The target is a thioesterase family protein from Peptoniphilaceae.

Target sequence: MASYRRIDDGLDLRLIKDSKLEIIEQNKERLTARWNVWDGALNSIGTCQGMIHFGMADVIAAIVCDREGIVVTKDASCFYHKPLYEGDVEVEAFIGKNGKTNITVEVLFYQKGALCFQSIFTMHATRKTYNE

Starting binder: MSELDRILARMAAAESDDEFFQLAVERARVAHGGDYVSDDPEHIRLLREFFAREREHVRRTGTLPSVGTVVFFRAQ

Predicted complex (target, then binder):
Amino acid sequence: MASYRRIDDGLDLRLIKDSKLEIIEQNKERLTARWNVWDGALNSIGTCQGMIHFGMADVIAAIVCDREGIVVTKDASCFYHKPLYEGDVEVEAFIGKNGKTNITVEVLFYQKGALCFQSIFTMHATRKTYNE
Amino acid sequence: MSELDRILARMAAAESDDEFFQLAVERARVAHGGDYVSDDPEHIRLLREFFAREREHVRRTGTLPSVGTVVFFRAQ
Repeated sequence: MASYRRIDDGLDLRLIKDSKLEIIEQNKERLTARWNVWDGALNSIGTCQGMIHFGMADVIAAIVCDREGIVVTKDASCFYHKPLYEGDVEVEAFIGKNGKTNITVEVLFYQKGALCFQSIFTMHATRKTYNE
Repeated sequence: MSELDRILARMAAAESDDEFFQLAVERARVAHGGDYVSDDPEHIRLLREFFAREREHVRRTGTLPSVGTVVFFRAQ
């Protein structure tokens, strides 16, 4: 499967490098991964900030799309079921529809076996290429 | 009674999955200020499935729907 240079260069991952995001398995329809809620992601009450959930899920949704060219996020729905605490997070992501223009991705975060965060992303394939 | 409390009560009393879904969108607007929900058909289908399960849980347990569990976001 094709790998985009921008993802390989780590530029899209610079803001979240302390998460230590690791892709474990990936195919055309699903992905599993792991990341770490680090100290800098915590709010004053010791739980992961809501914006970090979204940022991690957004990056993962882009990775799971596995398309040649640039994809962008169009919209998302986020469900904060339980707090994430410092430590490892298990990720499952699924493509719900794989069209030419819009790609729907579901991203789930688990901690210690409990579903903590669920999201649905609509990703847009821009059809831009490496022709600059 | 707050506007949010009225919406939660209406959700508990909803007579259909469609009514519950429309109220869940209103819940998100009142609780978080968003006035947008996706227009993508597959995205909406997944949302409707999620809210149908939430309604089933509410009806089965007699509990009110949770506050602040859903946020809709537009990235453009």

All structures and outcomes here are model predictions, untested by experiment.

What happens when the starting binder has Ser38 changed to Leu and Phe73 to Met?

Prediction: Computed binding goes down sharply. In the parent, meaning the best design so far, loop residue Ser38 hydrogen-bonds to target Asp75, while strand residue Phe73 rests against target Phe54 and Ala76. The candidate has no reliably modelled complex. Leucine cannot supply serine's hydroxyl, but either mutation could be responsible.

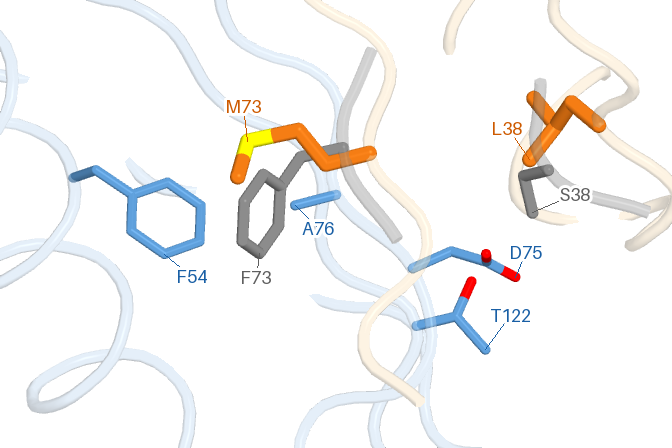
Ser38 to Leu and Phe73 to Met, with old side chains gray, new ones orange, and target Phe54, Asp75, Ala76 and Thr122 blue. Each close-up shows one of several predicted models, with close polar atoms joined by dashes; the discussion ignores those that don't recur across predictions.

How does the binder fare with Glu42 to Arg and Phe73 to Trp?

Prediction: Computed binding falls far below the parent's, leaving the new contacts uncertain. Glu42, in the binder's third helix, lies against target Gly96, Lys97 and Thr104. Arginine might repel that lysine, or tryptophan might crowd the Phe73 site; the effects cannot be separated.

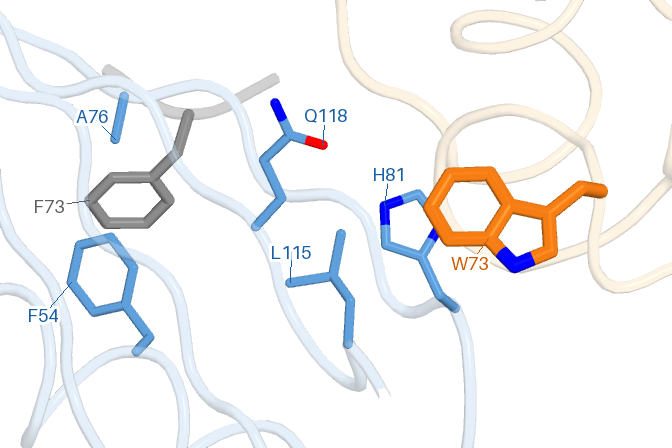
Phe73 to Trp, overlaid on the parent's pose, with target Phe54 and Ala76.

What does Phe73 to Arg do on its own?

Prediction: It sends computed binding steeply down, and no dependable pose emerges. A charged, flexible side chain is probably a poor substitute for a ring beside the nonpolar target residues Phe54 and Ala76.

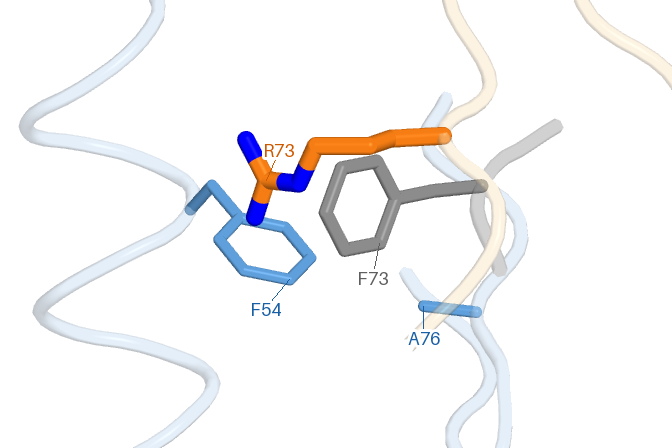
Phe73 to Arg, overlaid on the parent's pose beside target Phe54 and Ala76.

What follows from pairing Val71 to Ala with Gln76 to Gly?

Prediction: Computed binding drops heavily, and the candidate cannot be placed with confidence. The parent's Val71 makes a backbone hydrogen bond with target Cys78, and its terminal Gln76 only grazes target Lys74. Alanine favors strands less than valine does, which may loosen the pairing, though the glycine could also contribute.

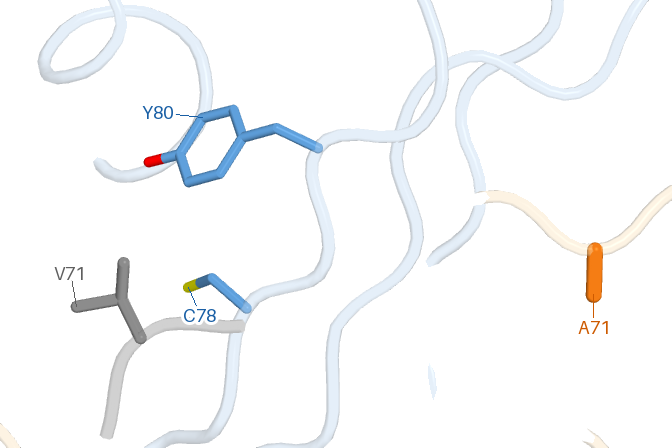
Val71 to Ala, superimposed on the parent's pose near target Cys78 and Tyr80.

Which way does Val70 to Leu move computed binding?

Prediction: It goes down. Val70 sits on the binder's strand and touches target Phe79. Leucine is also hydrophobic, so its extra length or different branching may be the problem, but the modelled complex is too uncertain to say.

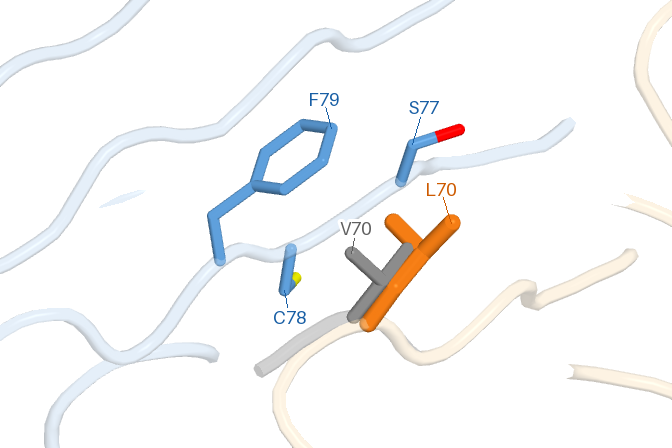
Val70 to Leu, with target Ser77, Cys78 and Phe79.

What is the effect of His43 to Arg together with Phe50 to Tyr?

Prediction: Computed binding goes down by a wide margin, with no trustworthy pose. Both positions lie in the binder's third helix. His43 hydrogen-bonds to target Asp75, Ser77 and Thr122, while Phe50 contacts target Phe79, His81 and Gln118. Disturbing either patch could explain the loss.

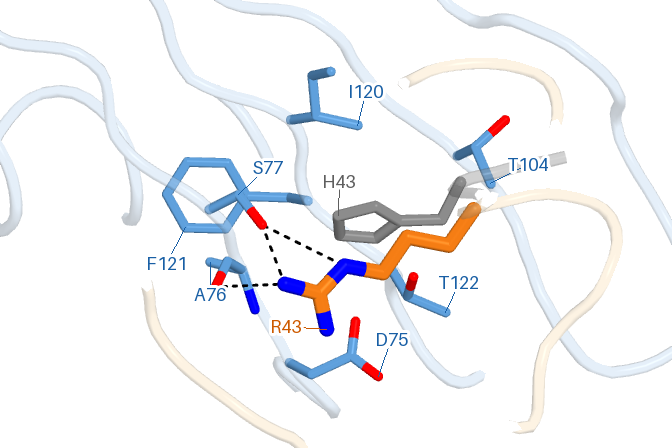
His43 to Arg, with target Asp75, Ser77, Ile120 and Thr122.

How does a candidate carrying only His43 to Lys compare?

Prediction: Its computed binding is much lower, and its placement is unresolved. Although lysine could in principle pair with target Asp75, its lone amino group probably cannot reproduce the hydrogen bonds of histidine's ring, which can both donate and accept.

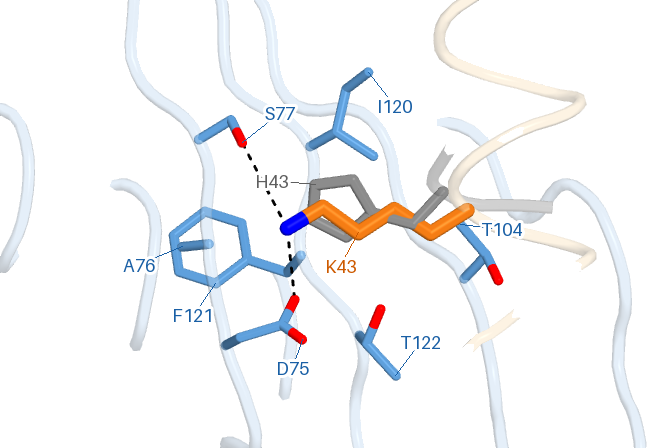
His43 to Lys, beside target Asp75, Ser77 and Thr122.

What about His43 to Gly?

Prediction: Computed binding plunges, and the complex is no longer well defined. Glycine has no side chain to replace histidine's hydrogen bonds or its packing against target Ala76 and Ile120. It may also destabilize the helix.

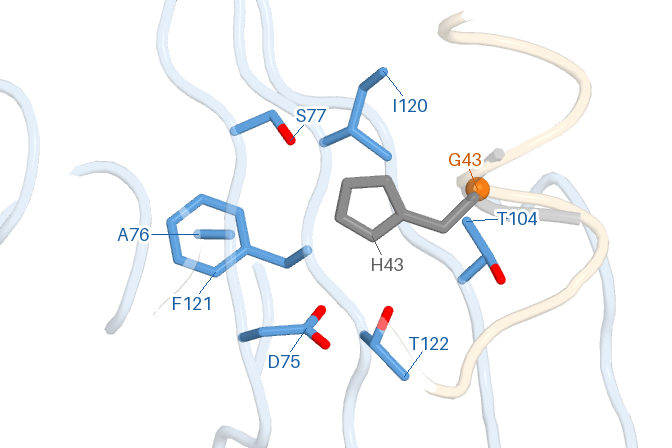
His43 to Gly, overlaid on the parent's pose with target Asp75, Ala76, Ser77 and Ile120.

And what does His43 to Leu do?

Prediction: Computed binding again goes far down, without a reliable pose. Leucine suits a helix and offers nonpolar bulk, but its side chain cannot hydrogen-bond. Taken together, the replacements suggest that this site needs histidine's particular combination of shape and polarity.

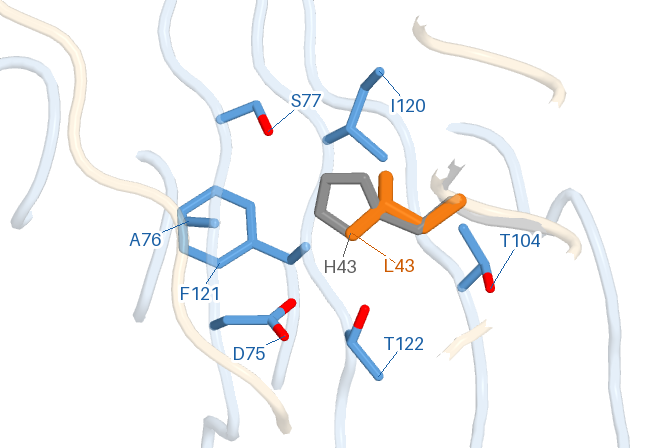
His43 to Leu, overlaid on the parent's pose with target Asp75, Ser77, Ile120 and Thr122.

How does the binder respond to Phe50 to Asn?

Prediction: There is a large fall in computed binding, and the new contacts cannot be read. The parent's Phe50 lies against target Phe79, His81 and Gln118. Asparagine may be too polar a neighbor for Phe79, and it is also a weak helix former.

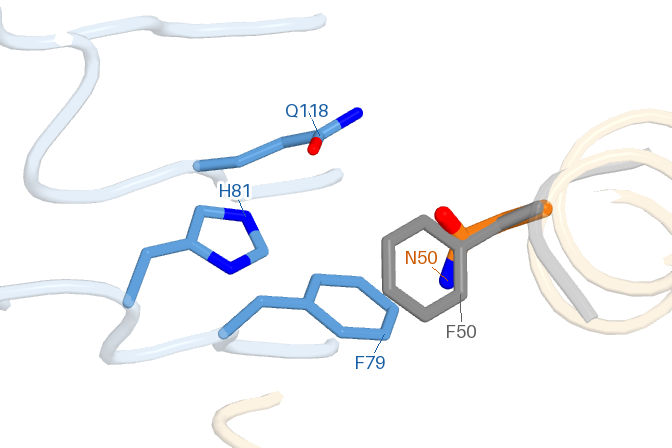
Phe50 to Asn, superimposed on the parent's pose near target Phe79, His81 and Gln118.

What comes of combining Thr69 to Asn with Ala75 to Val?

Prediction: Computed binding goes up, and this candidate becomes the parent. These loop positions flank the binder's strand. Asn69 keeps the backbone pairing with target Tyr80, adds a further hydrogen bond to that backbone and packs against the residue. Val75, like the alanine before it, touches target Thr73 and Lys74 and pairs with the latter's backbone.

Elsewhere, binder Gln76 gains a backbone hydrogen bond with target Lys74, while binder Asp40 loses its bond to target Asn102. The strand may now be better secured at its ends, though neither mutation can be credited alone.

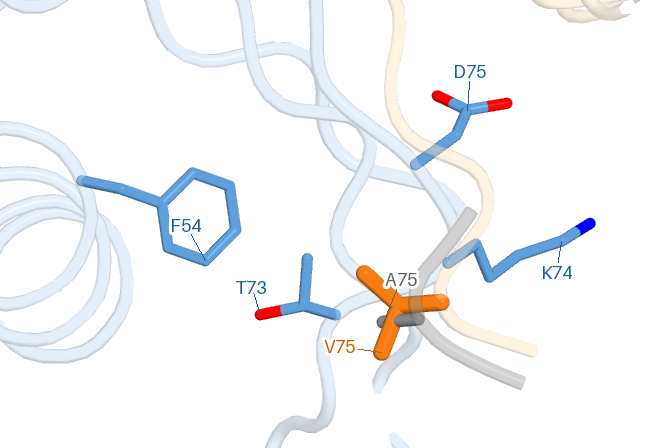
Ala75 to Val, with target Phe54, Thr73, Lys74 and Asp75.

On this parent, what does Leu47 to Phe do?

Prediction: Computed binding drops steeply, and no convincing complex is found. Leu47, in the third helix, nestles against target Phe79 and Ile120. A larger, rigid ring may not fit that space, even though it is hydrophobic.

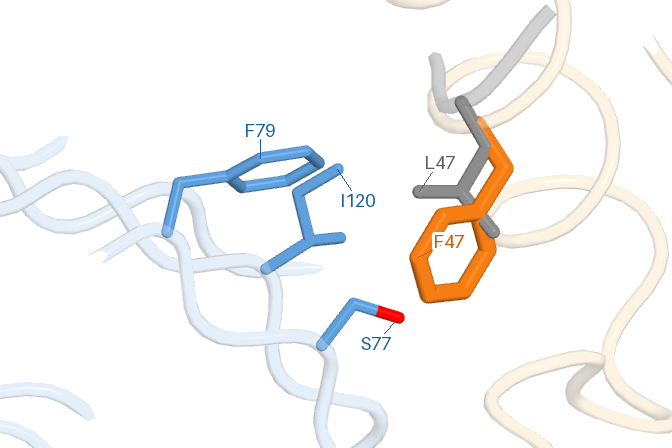
Leu47 to Phe, overlaid on the parent's pose with target Ser77, Phe79 and Ile120.

Where does Glu42 to Asn take computed binding?

Prediction: Far down, with the pose left in doubt. In the parent, Glu42 hydrogen-bonds to the backbone of target Lys97 and lies against target Lys97, Asn98 and Thr104. The shorter, neutral asparagine may lack the reach or charge that suits this target loop.

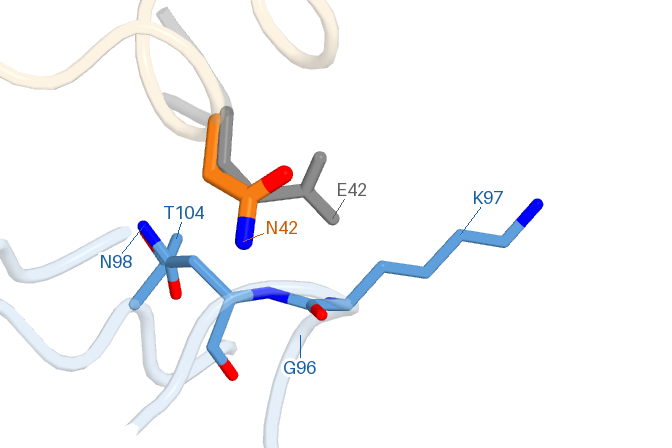
Glu42 to Asn, superimposed on the parent's pose near target Gly96, Lys97, Asn98 and Thr104.

What happens when Phe73 to Met is the only mutation made to the parent?

Prediction: Computed binding goes down. Met73 keeps the backbone hydrogen bond with target Ala76 and still touches target Phe54 and Cys78, but it loses the ring's packing against Ala76. Binder Asp40 regains its bond to target Asn102. A flexible nonpolar chain seems to fill this site less well than phenylalanine.

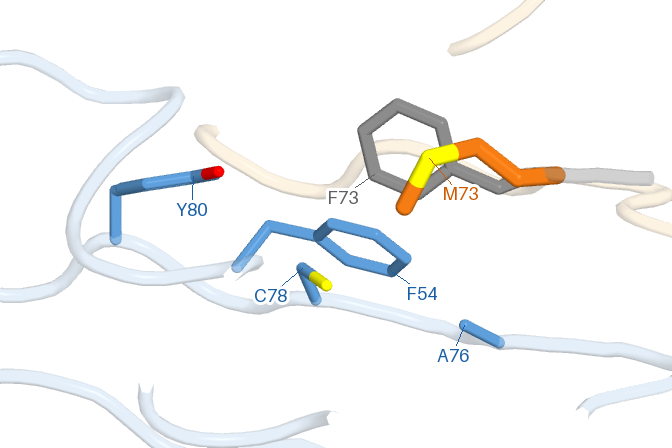
Phe73 to Met, among target Phe54, Ala76, Cys78 and Tyr80.

How does Asp39 to Met affect the design?

Prediction: Computed binding falls sharply, and the candidate has no dependable pose. In the parent, this loop aspartate sits near the like-charged target Asp75, which does not explain the loss. In the starting design it also forms a salt bridge with target Lys74, so its charge may be useful, or it may help shape the loop.

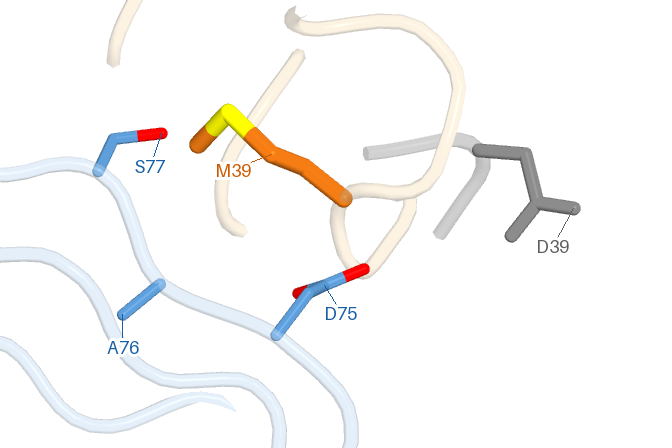
Asp39 to Met, overlaid on the parent's pose with target Asp75, Ala76 and Ser77.

What results from changing binder Arg74 to Lys?

Prediction: Computed binding rises, and the mutation is carried forward. Both the old and new side chains at this strand position only brush target Lys74 and Asp75. Binder Asp40 recovers its hydrogen bond to target Asn102, while binder Phe73 loses its packing against target Ala76. These shifts do not clearly explain the gain.

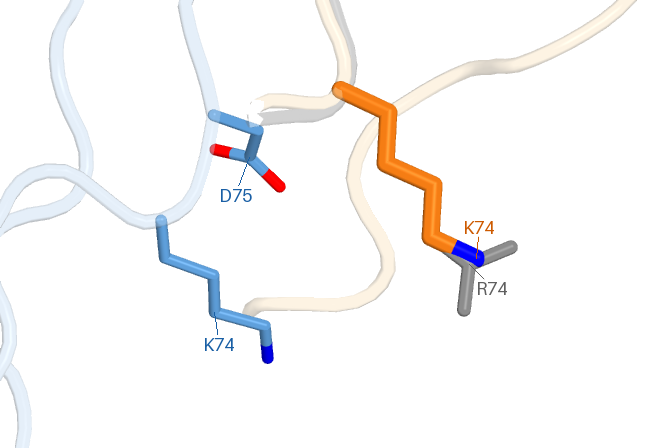
Binder Arg74 to Lys, beside target Lys74 and Asp75.

How does Phe50 to Ala compare with the updated parent?

Prediction: Computed binding goes up, making this candidate the parent. Ala50 still touches target Phe79 but gives up target His81 and Gln118. Binder Glu42 gains a hydrogen bond to the backbone of target Lys97, and binder Asn69 stops packing against target Tyr80. The ring is evidently dispensable. Unlike asparagine, alanine is nonpolar and favors helices, and its small size may let the helix settle more comfortably.

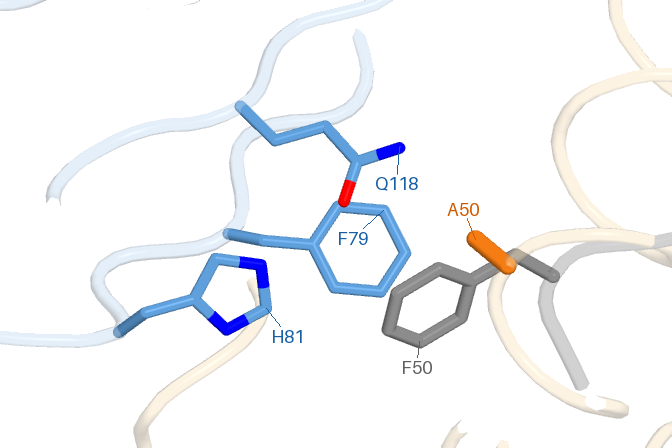
Phe50 to Ala, with target Phe79, His81 and Gln118.

What is the outcome of Leu47 to Thr?

Prediction: Computed binding goes down a long way. Whereas leucine packs against target Phe79 and Ile120, threonine scarcely reaches them or target Ser77. Binder Tyr36 also loses its hydrogen bond and packing with target Asp75. Binder Val37 and His43 pick up contacts with target Asp75 and Phe121, respectively, but these apparently cannot offset the losses.

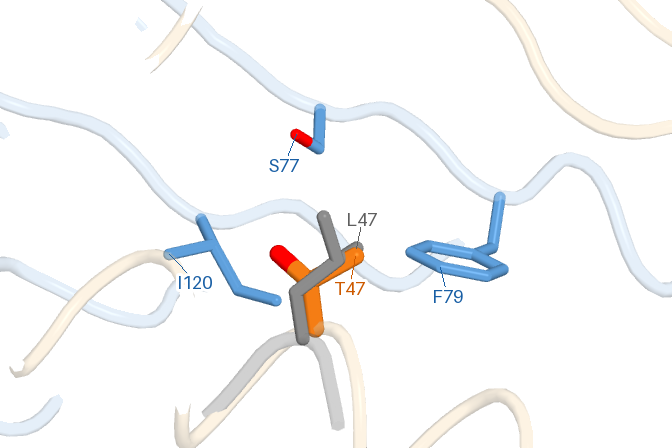
Leu47 to Thr, with target Ser77, Phe79 and Ile120.

The best design overall carries Thr69 to Asn, Ala75 to Val, Arg74 to Lys and Phe50 to Ala. Its computed binding is far above the starting binder's, and its interface is modelled with confidence.

Final binder: MSELDRILARMAAAESDDEFFQLAVERARVAHGGDYVSDDPEHIRLLREAFAREREHVRRTGTLPSVGNVVFFKVQ

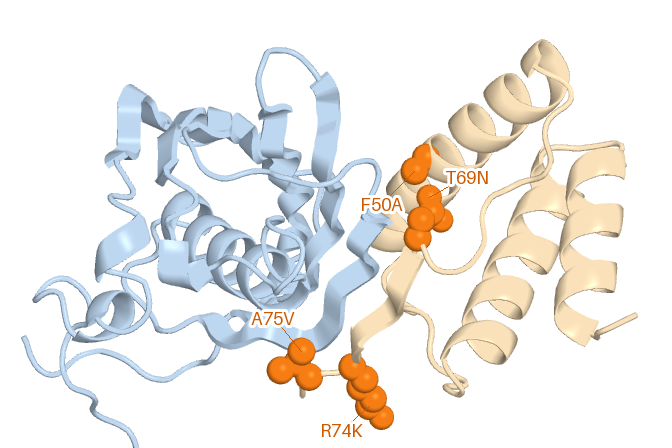
The whole final complex, with the target pale blue, the binder pale orange, and side chains that differ from the start shown as orange spheres.

Against this target, the predictions favor a binder strand that pairs its backbone with target Lys74, Ala76, Cys78 and Tyr80. Along that strand, they prefer binder Val70 against target Phe79 and binder Phe73 against target Phe54, Ala76 and Cys78, with Val71 retained between them. The binder's Asn69 and Val75 are supported only as a pair, and its Lys74 is preferred to arginine for no clear structural reason.

The binder's third helix carries much of the remaining interface. The predictions favor His43 for hydrogen bonds to target Asp75, Ser77 and Thr122, Leu47 for a medium-sized hydrophobic fit against target Phe79 and Ile120, Glu42 beside target Lys97, and a small nonpolar residue at position 50. In the preceding loop, the best design keeps the hydroxyls of Tyr36 and Ser38 at target Asp75, with acidic Asp39 and Asp40 facing target Lys74 and Thr104, respectively.

The changes to avoid, on these predictions, are replacing binder His43, removing the acid at 39 or 42, putting an aromatic or small polar residue at 47, placing asparagine at 50 or leucine at 70, and trading the Phe73 ring for a charged or flexible chain.